A nanobody against a bacterial integron gene cassette protein

Target, the integron gene cassette protein: MRNLYTKSLEADIRQACNAAGASEPERNRDGILETTLADGETTVVIVPDEALRLVFKQDGKVTGTAALTGHMASPVMIALLLENANI

Starting nanobody: QVQLVESGGGSVQAGGSLRLSCAASGQTSSIKVVGWFRQAPGKEREGVAALFTGGGVTYYADSVKGRFTVSLDNAKNTVYLQMNSLKPEDTALYYCAAALSIRIRFLRPESYAYWGQGTQVTVSA

Residues are numbered sequentially along each chain, with no antibody numbering scheme. All structures and outcomes here were computed rather than measured, each change being judged by its modelled interface.

The site combined a target strand running through T63 to A67, a loop bearing T69 and M72, a helix from M77 to A85, and the terminal I87. The nanobody's CDR2 and adjoining framework lay along the strand, with G56, T58, Y60 and D62 making backbone hydrogen bonds to target T69, A67, T65 and T63, respectively. Binder F52 and V57 covered target M72, and the CDR3 residues I102, R103 and F106 rested against target L80 and L81. Each step below made one or two swaps in the incumbent, the best design up to that point.

Step 1. The G56→Q/R105→Y variant was predicted to be far less able to bind the target. Binder G56 in CDR2 had bonded to the backbone of target T69, while R105 in CDR3 only grazed target N84 and N86. The variant had no reliable placement on the target. Glutamine may have crowded a spot where glycine needed no room, but the two swaps could not be separated.

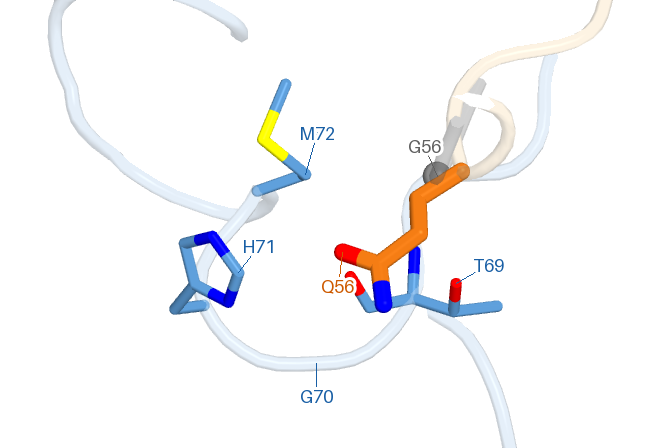
G56→Q near target T69, H71 and M72, with the old side chain in gray, the new one in orange and target residues in blue. In every panel, a dashed line is a polar contact in that particular model; a bond that most other predictions lack is treated as absent in the text.

Step 2. With T58→Y introduced, the computed affinity fell. This CDR2 position kept its backbone bond to target A67, but binder Y59 lost both its hydrogen bond and its side-chain contact with target A85, and binder F52 lost touch with target M72. The bulky ring may have shifted how the surrounding residues sat.

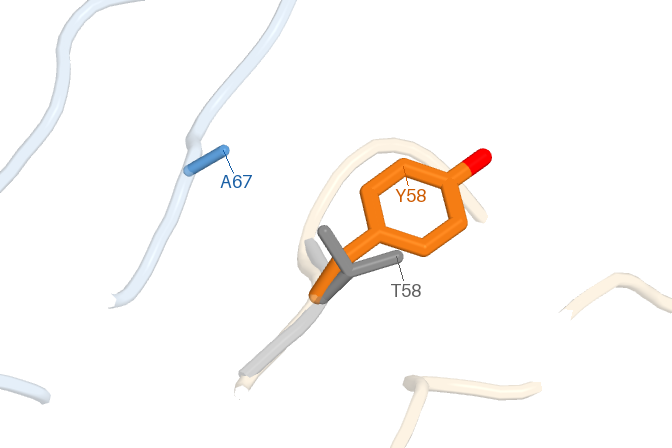
T58→Y beside target A67.

Step 3. With T58→L/I104→L, predicted affinity dropped sharply. Binder T58 had paired with target A67, and I104 in CDR3 had just brushed target N84; afterwards the complex could not be modelled with confidence. Both swaps removed branching next to the backbone, a feature that favors extended chain, though either alone might have caused the loss.

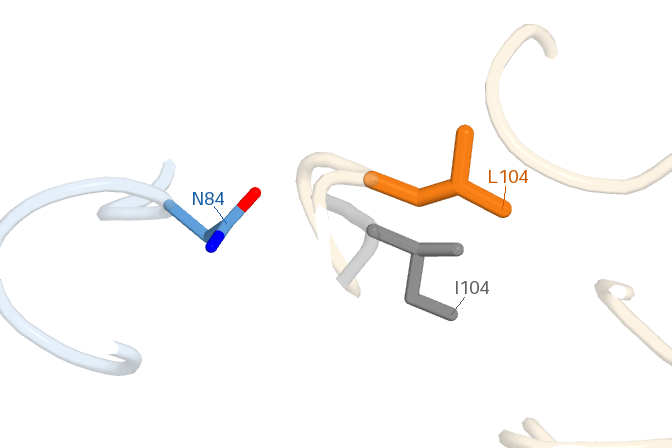
I104→L beside target N84.

Step 4. For binding, I104→P/F106→Y was predicted to be highly detrimental. Binder F106 had lain against target L81, with I104 at the edge of target N84, and no dependable pose remained. Proline restricts the backbone and removes its amide hydrogen, while tyrosine would bring a hydroxyl toward a nonpolar leucine. Either change might have unsettled CDR3.

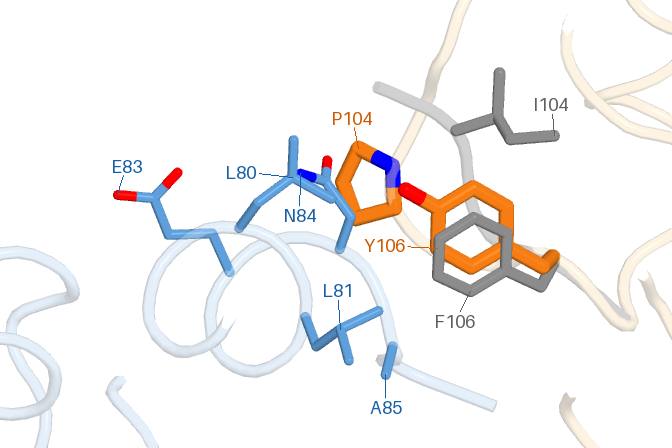
I104→P/F106→Y overlaid on the incumbent's pose, near target L80, L81 and N84.

Step 5. In terms of modelled binding, G56→N/Y59→H was a large setback from the incumbent. Binder Y59 in CDR2 had reached target F56, T65, A66, A85 and I87, and hydrogen-bonded to the A85 backbone. The smaller, more polar histidine might not span that surface. However, the glycine facing target T69 was replaced too, and the variant gave no trustworthy structure from which to assign blame.

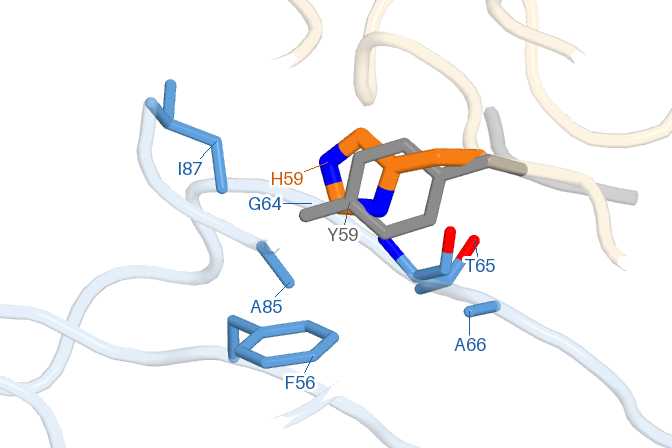
Y59→H among target F56, T65, A66, A85 and I87.

Step 6. The T58→S variant, set against the incumbent, was a weaker binder by prediction. Serine kept the backbone bond to target A67 and differed from threonine by only a methyl group. The contacts did not explain the decline, but they showed that preserving a backbone bond does not make a side chain interchangeable.

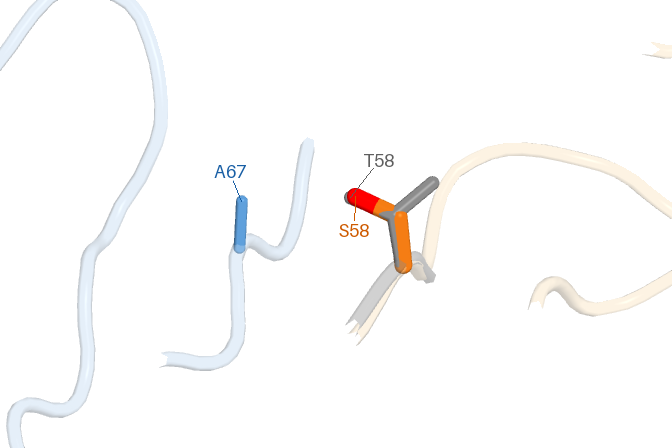
T58→S beside target A67.

Step 7. The R103→K/R105→Y variant was expected to be much less able to bind. Binder R103 had leaned on target L80, and R105 had skimmed target N84 and N86. Lysine retained the charge at 103, whereas tyrosine replaced a flexible cation with a rigid ring. No convincing complex emerged, leaving each swap's share unknown.

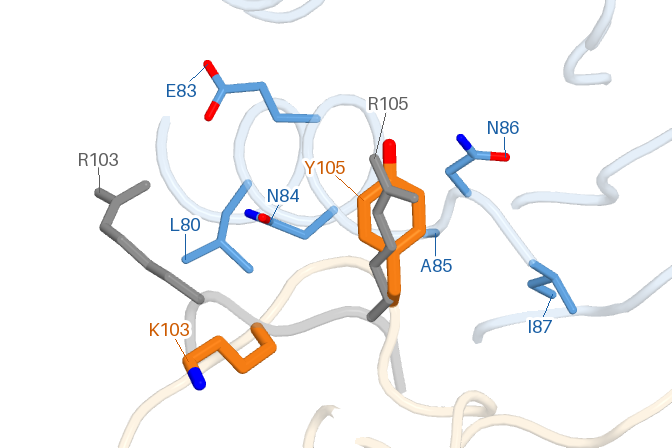
R103→K/R105→Y overlaid on the incumbent's pose, near target L80, E83, N84 and N86.

Step 8. With T58→P/R105→F introduced, the modelled affinity fell steeply, and the binder's placement became uncertain. Proline cannot donate a backbone hydrogen bond, so it was a plausible obstacle to pairing with target A67. Phenylalanine, meanwhile, offered no polar group to target N84 and N86, which arginine had lightly touched. Both explanations remained possible.

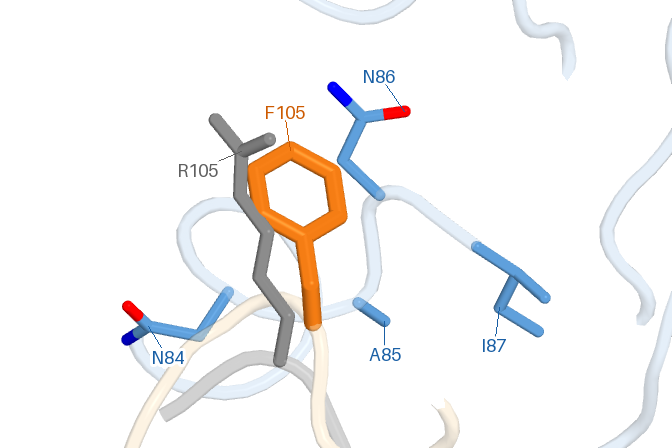
R105→F overlaid on the incumbent's pose, near target N84, A85, N86 and I87.

Step 9. With R105→K, predicted affinity stayed about where it was. Lysine made fuller contact with target N84 and N86 than arginine had, and hydrogen-bonded to the backbone of target E83. Another long, positive side chain apparently suited this end of the helix, but the extra contacts brought no clear gain, and arginine was kept.

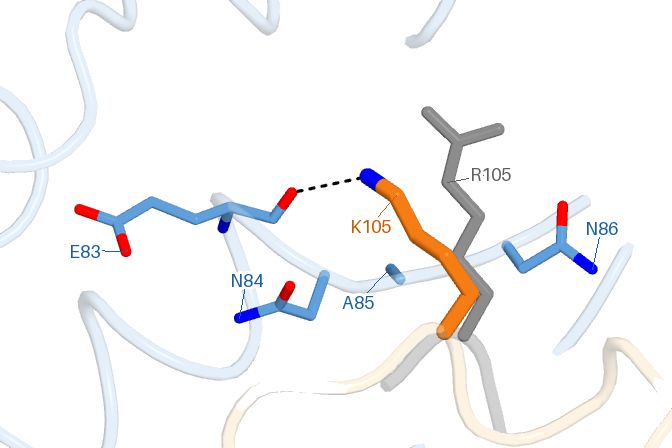
R105→K beside target E83, N84, A85 and N86.

Step 10. For binding, G56→Y was computed to be severely detrimental. Where glycine had bonded to target T69, tyrosine left no credible pose. This single swap showed that position 56 could upset the modelled interface by itself, perhaps through lack of space or a backbone shape that favors glycine. Either reason would also fit steps 1 and 5.

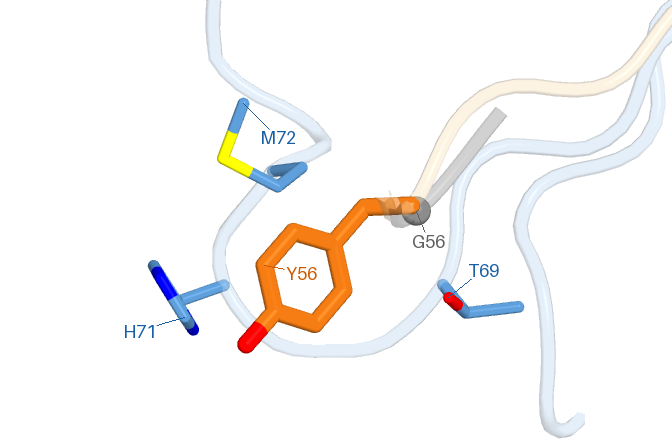
G56→Y near target T69, H71 and M72.

Step 11. In predicted binding, T58→V/I102→V fell far behind the incumbent. Both swaps were conservative: valine mimics the shape of the threonine opposite target A67, and is one carbon short of the CDR3 isoleucine that met target L80. Even so, the binder could no longer be placed reliably. The lost hydroxyl, the shorter reach or both may have mattered.

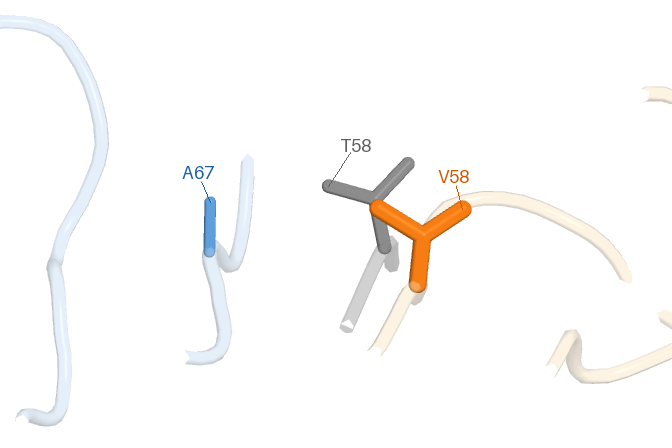
T58→V beside target A67.

Step 12. The T58→E/L107→N variant, set against the incumbent, was a stronger predicted binder, and it took over. Glutamate kept the backbone bond to target A67. In CDR3, L107 had rested on target I87, whereas asparagine only brushed N86 and I87. Binder R105 gained a hydrogen bond to the target N84 backbone, while binder Y59 gave up its contacts with target F56 and A85. The interface seemed to have rearranged around the helix end, but neither swap could be credited alone.

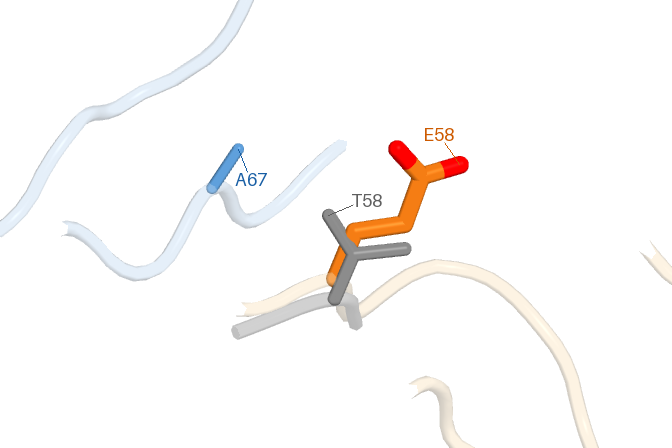
T58→E beside target A67.

Step 13. The G54→S/I104→V variant was predicted to be better able to bind, and both swaps were carried forward. Binder position 54 in CDR2 went from no consistent contact to a light touch on target M72. At 104, a glancing contact with target N84 and N86 became a hydrogen bond from the binder backbone to N84. The smaller, still branched valine may have let CDR3 settle closer, although serine could also have contributed.

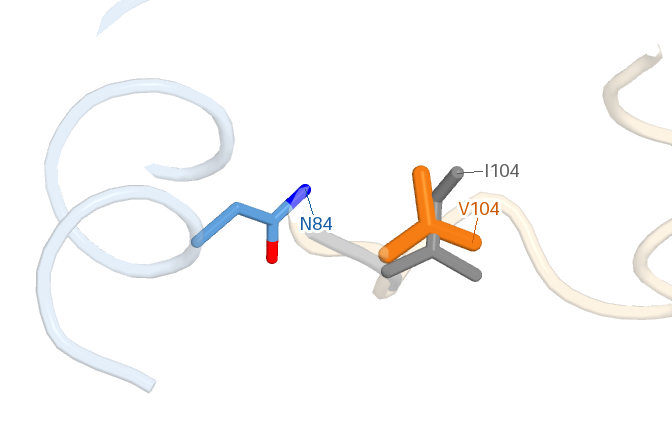
I104→V beside target N84.

Step 14. With I102→D introduced, the computed affinity fell heavily. Binder I102 had by now both lain against target L80 and made a backbone hydrogen bond to target N84. Aspartate still touched L80 but lost the bond. Setting a carboxylate against leucine probably cost favorable contact with water while giving it no charged partner, so I102 stayed.

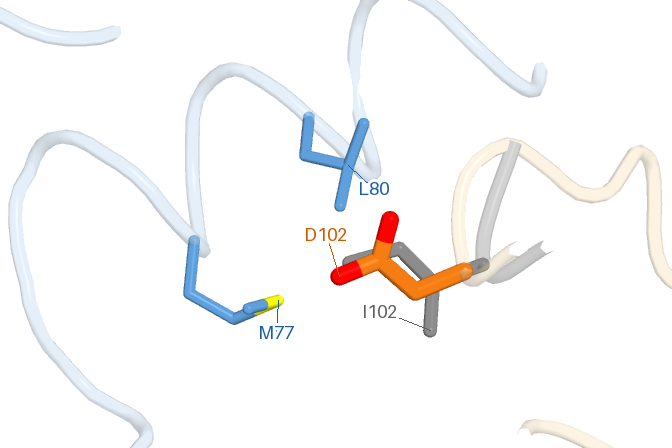
I102→D near target M77 and L80.

Step 15. With R108→K, the predicted affinity rose, and this variant became the incumbent. Binder R108 in CDR3 had touched target I87 in the starting design, but by this stage neither it nor its replacement made a lasting contact. Binder R105 did gain contact with target A85, which suggested an indirect effect through the shape of the loop.

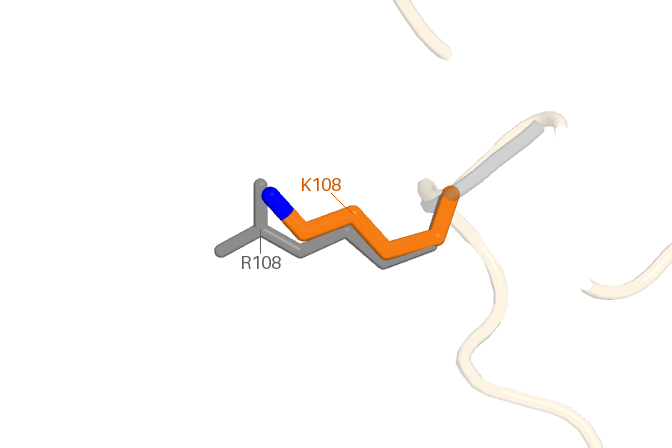
R108→K, with no target residue near enough to be drawn.

Step 16. For binding, R105→Y was predicted to be strongly detrimental. Binder R105 now nestled against target A85 and I87 and hydrogen-bonded to both backbones; with tyrosine, no reliable complex was found. A ring presumably could not match arginine's flexible reach and multiple hydrogen-bond donors. That agreed with the tolerance of lysine and with the losses in steps 1, 7 and 8, though those involved an earlier incumbent and second swaps.

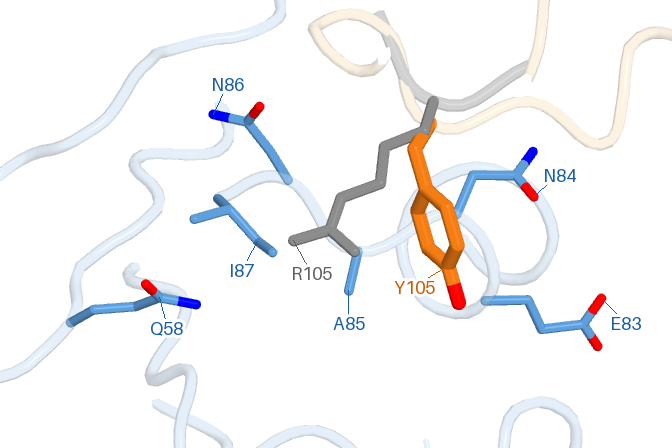
R105→Y near target E83, N84, A85, N86 and I87.

Step 17. In terms of modelled binding, G56→A was a step backward from the incumbent. Alanine kept the backbone bond to target T69 and touched target M72. However, binder F52 and V57 both lost M72, gaining target L80 and L81, respectively. Even one methyl group seemed enough to reseat CDR2, and glycine was retained.

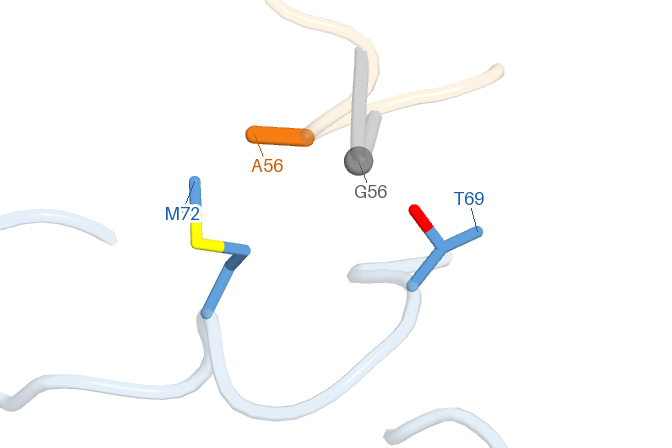
G56→A beside target T69 and M72.

The best design overall came from step 15 and carried G54→S/T58→E/I104→V/L107→N/R108→K. It had a confidently modelled interface and was predicted to bind far better than the starting nanobody.

Final nanobody: QVQLVESGGGSVQAGGSLRLSCAASGQTSSIKVVGWFRQAPGKEREGVAALFTSGGVEYYADSVKGRFTVSLDNAKNTVYLQMNSLKPEDTALYYCAAALSIRVRFNKPESYAYWGQGTQVTVSA

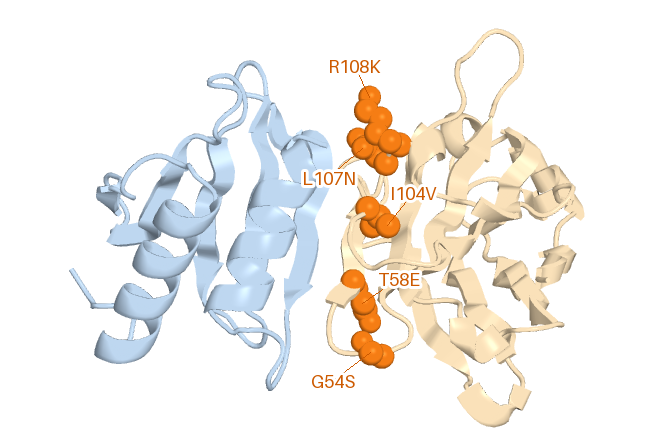
The final complex, with the target in pale blue, the binder in pale orange and side chains that differ from the start as orange spheres.

Against this target, the predictions favor a binder that pairs with the exposed strand and its adjoining loop through the backbone at positions 56, 58, 60 and 62, with Y59 lying over target G64 to A66. They favor glycine at 56, where even alanine was costly. Glutamate at 58 succeeded only in company with N107, while tyrosine and serine each lost to threonine.

The target's nonpolar patch was met by nonpolar binder side chains: F52 and V57 on M72, F52 on M77, I102 on L80 and F106 on L81. Of these, only I102 was swapped alone. The helix end was engaged through polar bonds, from the binder backbone at 102 and 104 to target N84, from R105 to the target backbone at A85 and I87, and from R103 to target E83 as a salt bridge. Here the predictions favor a long, positive residue at 105, with lysine preferred to arginine at nearby 108. Binder K65 sat close to the like-charged target R53, a possible strain that went untested. The clearest things to avoid, by these predictions, are added bulk at binder position 56, a negative charge at 102 and an aromatic ring at 105.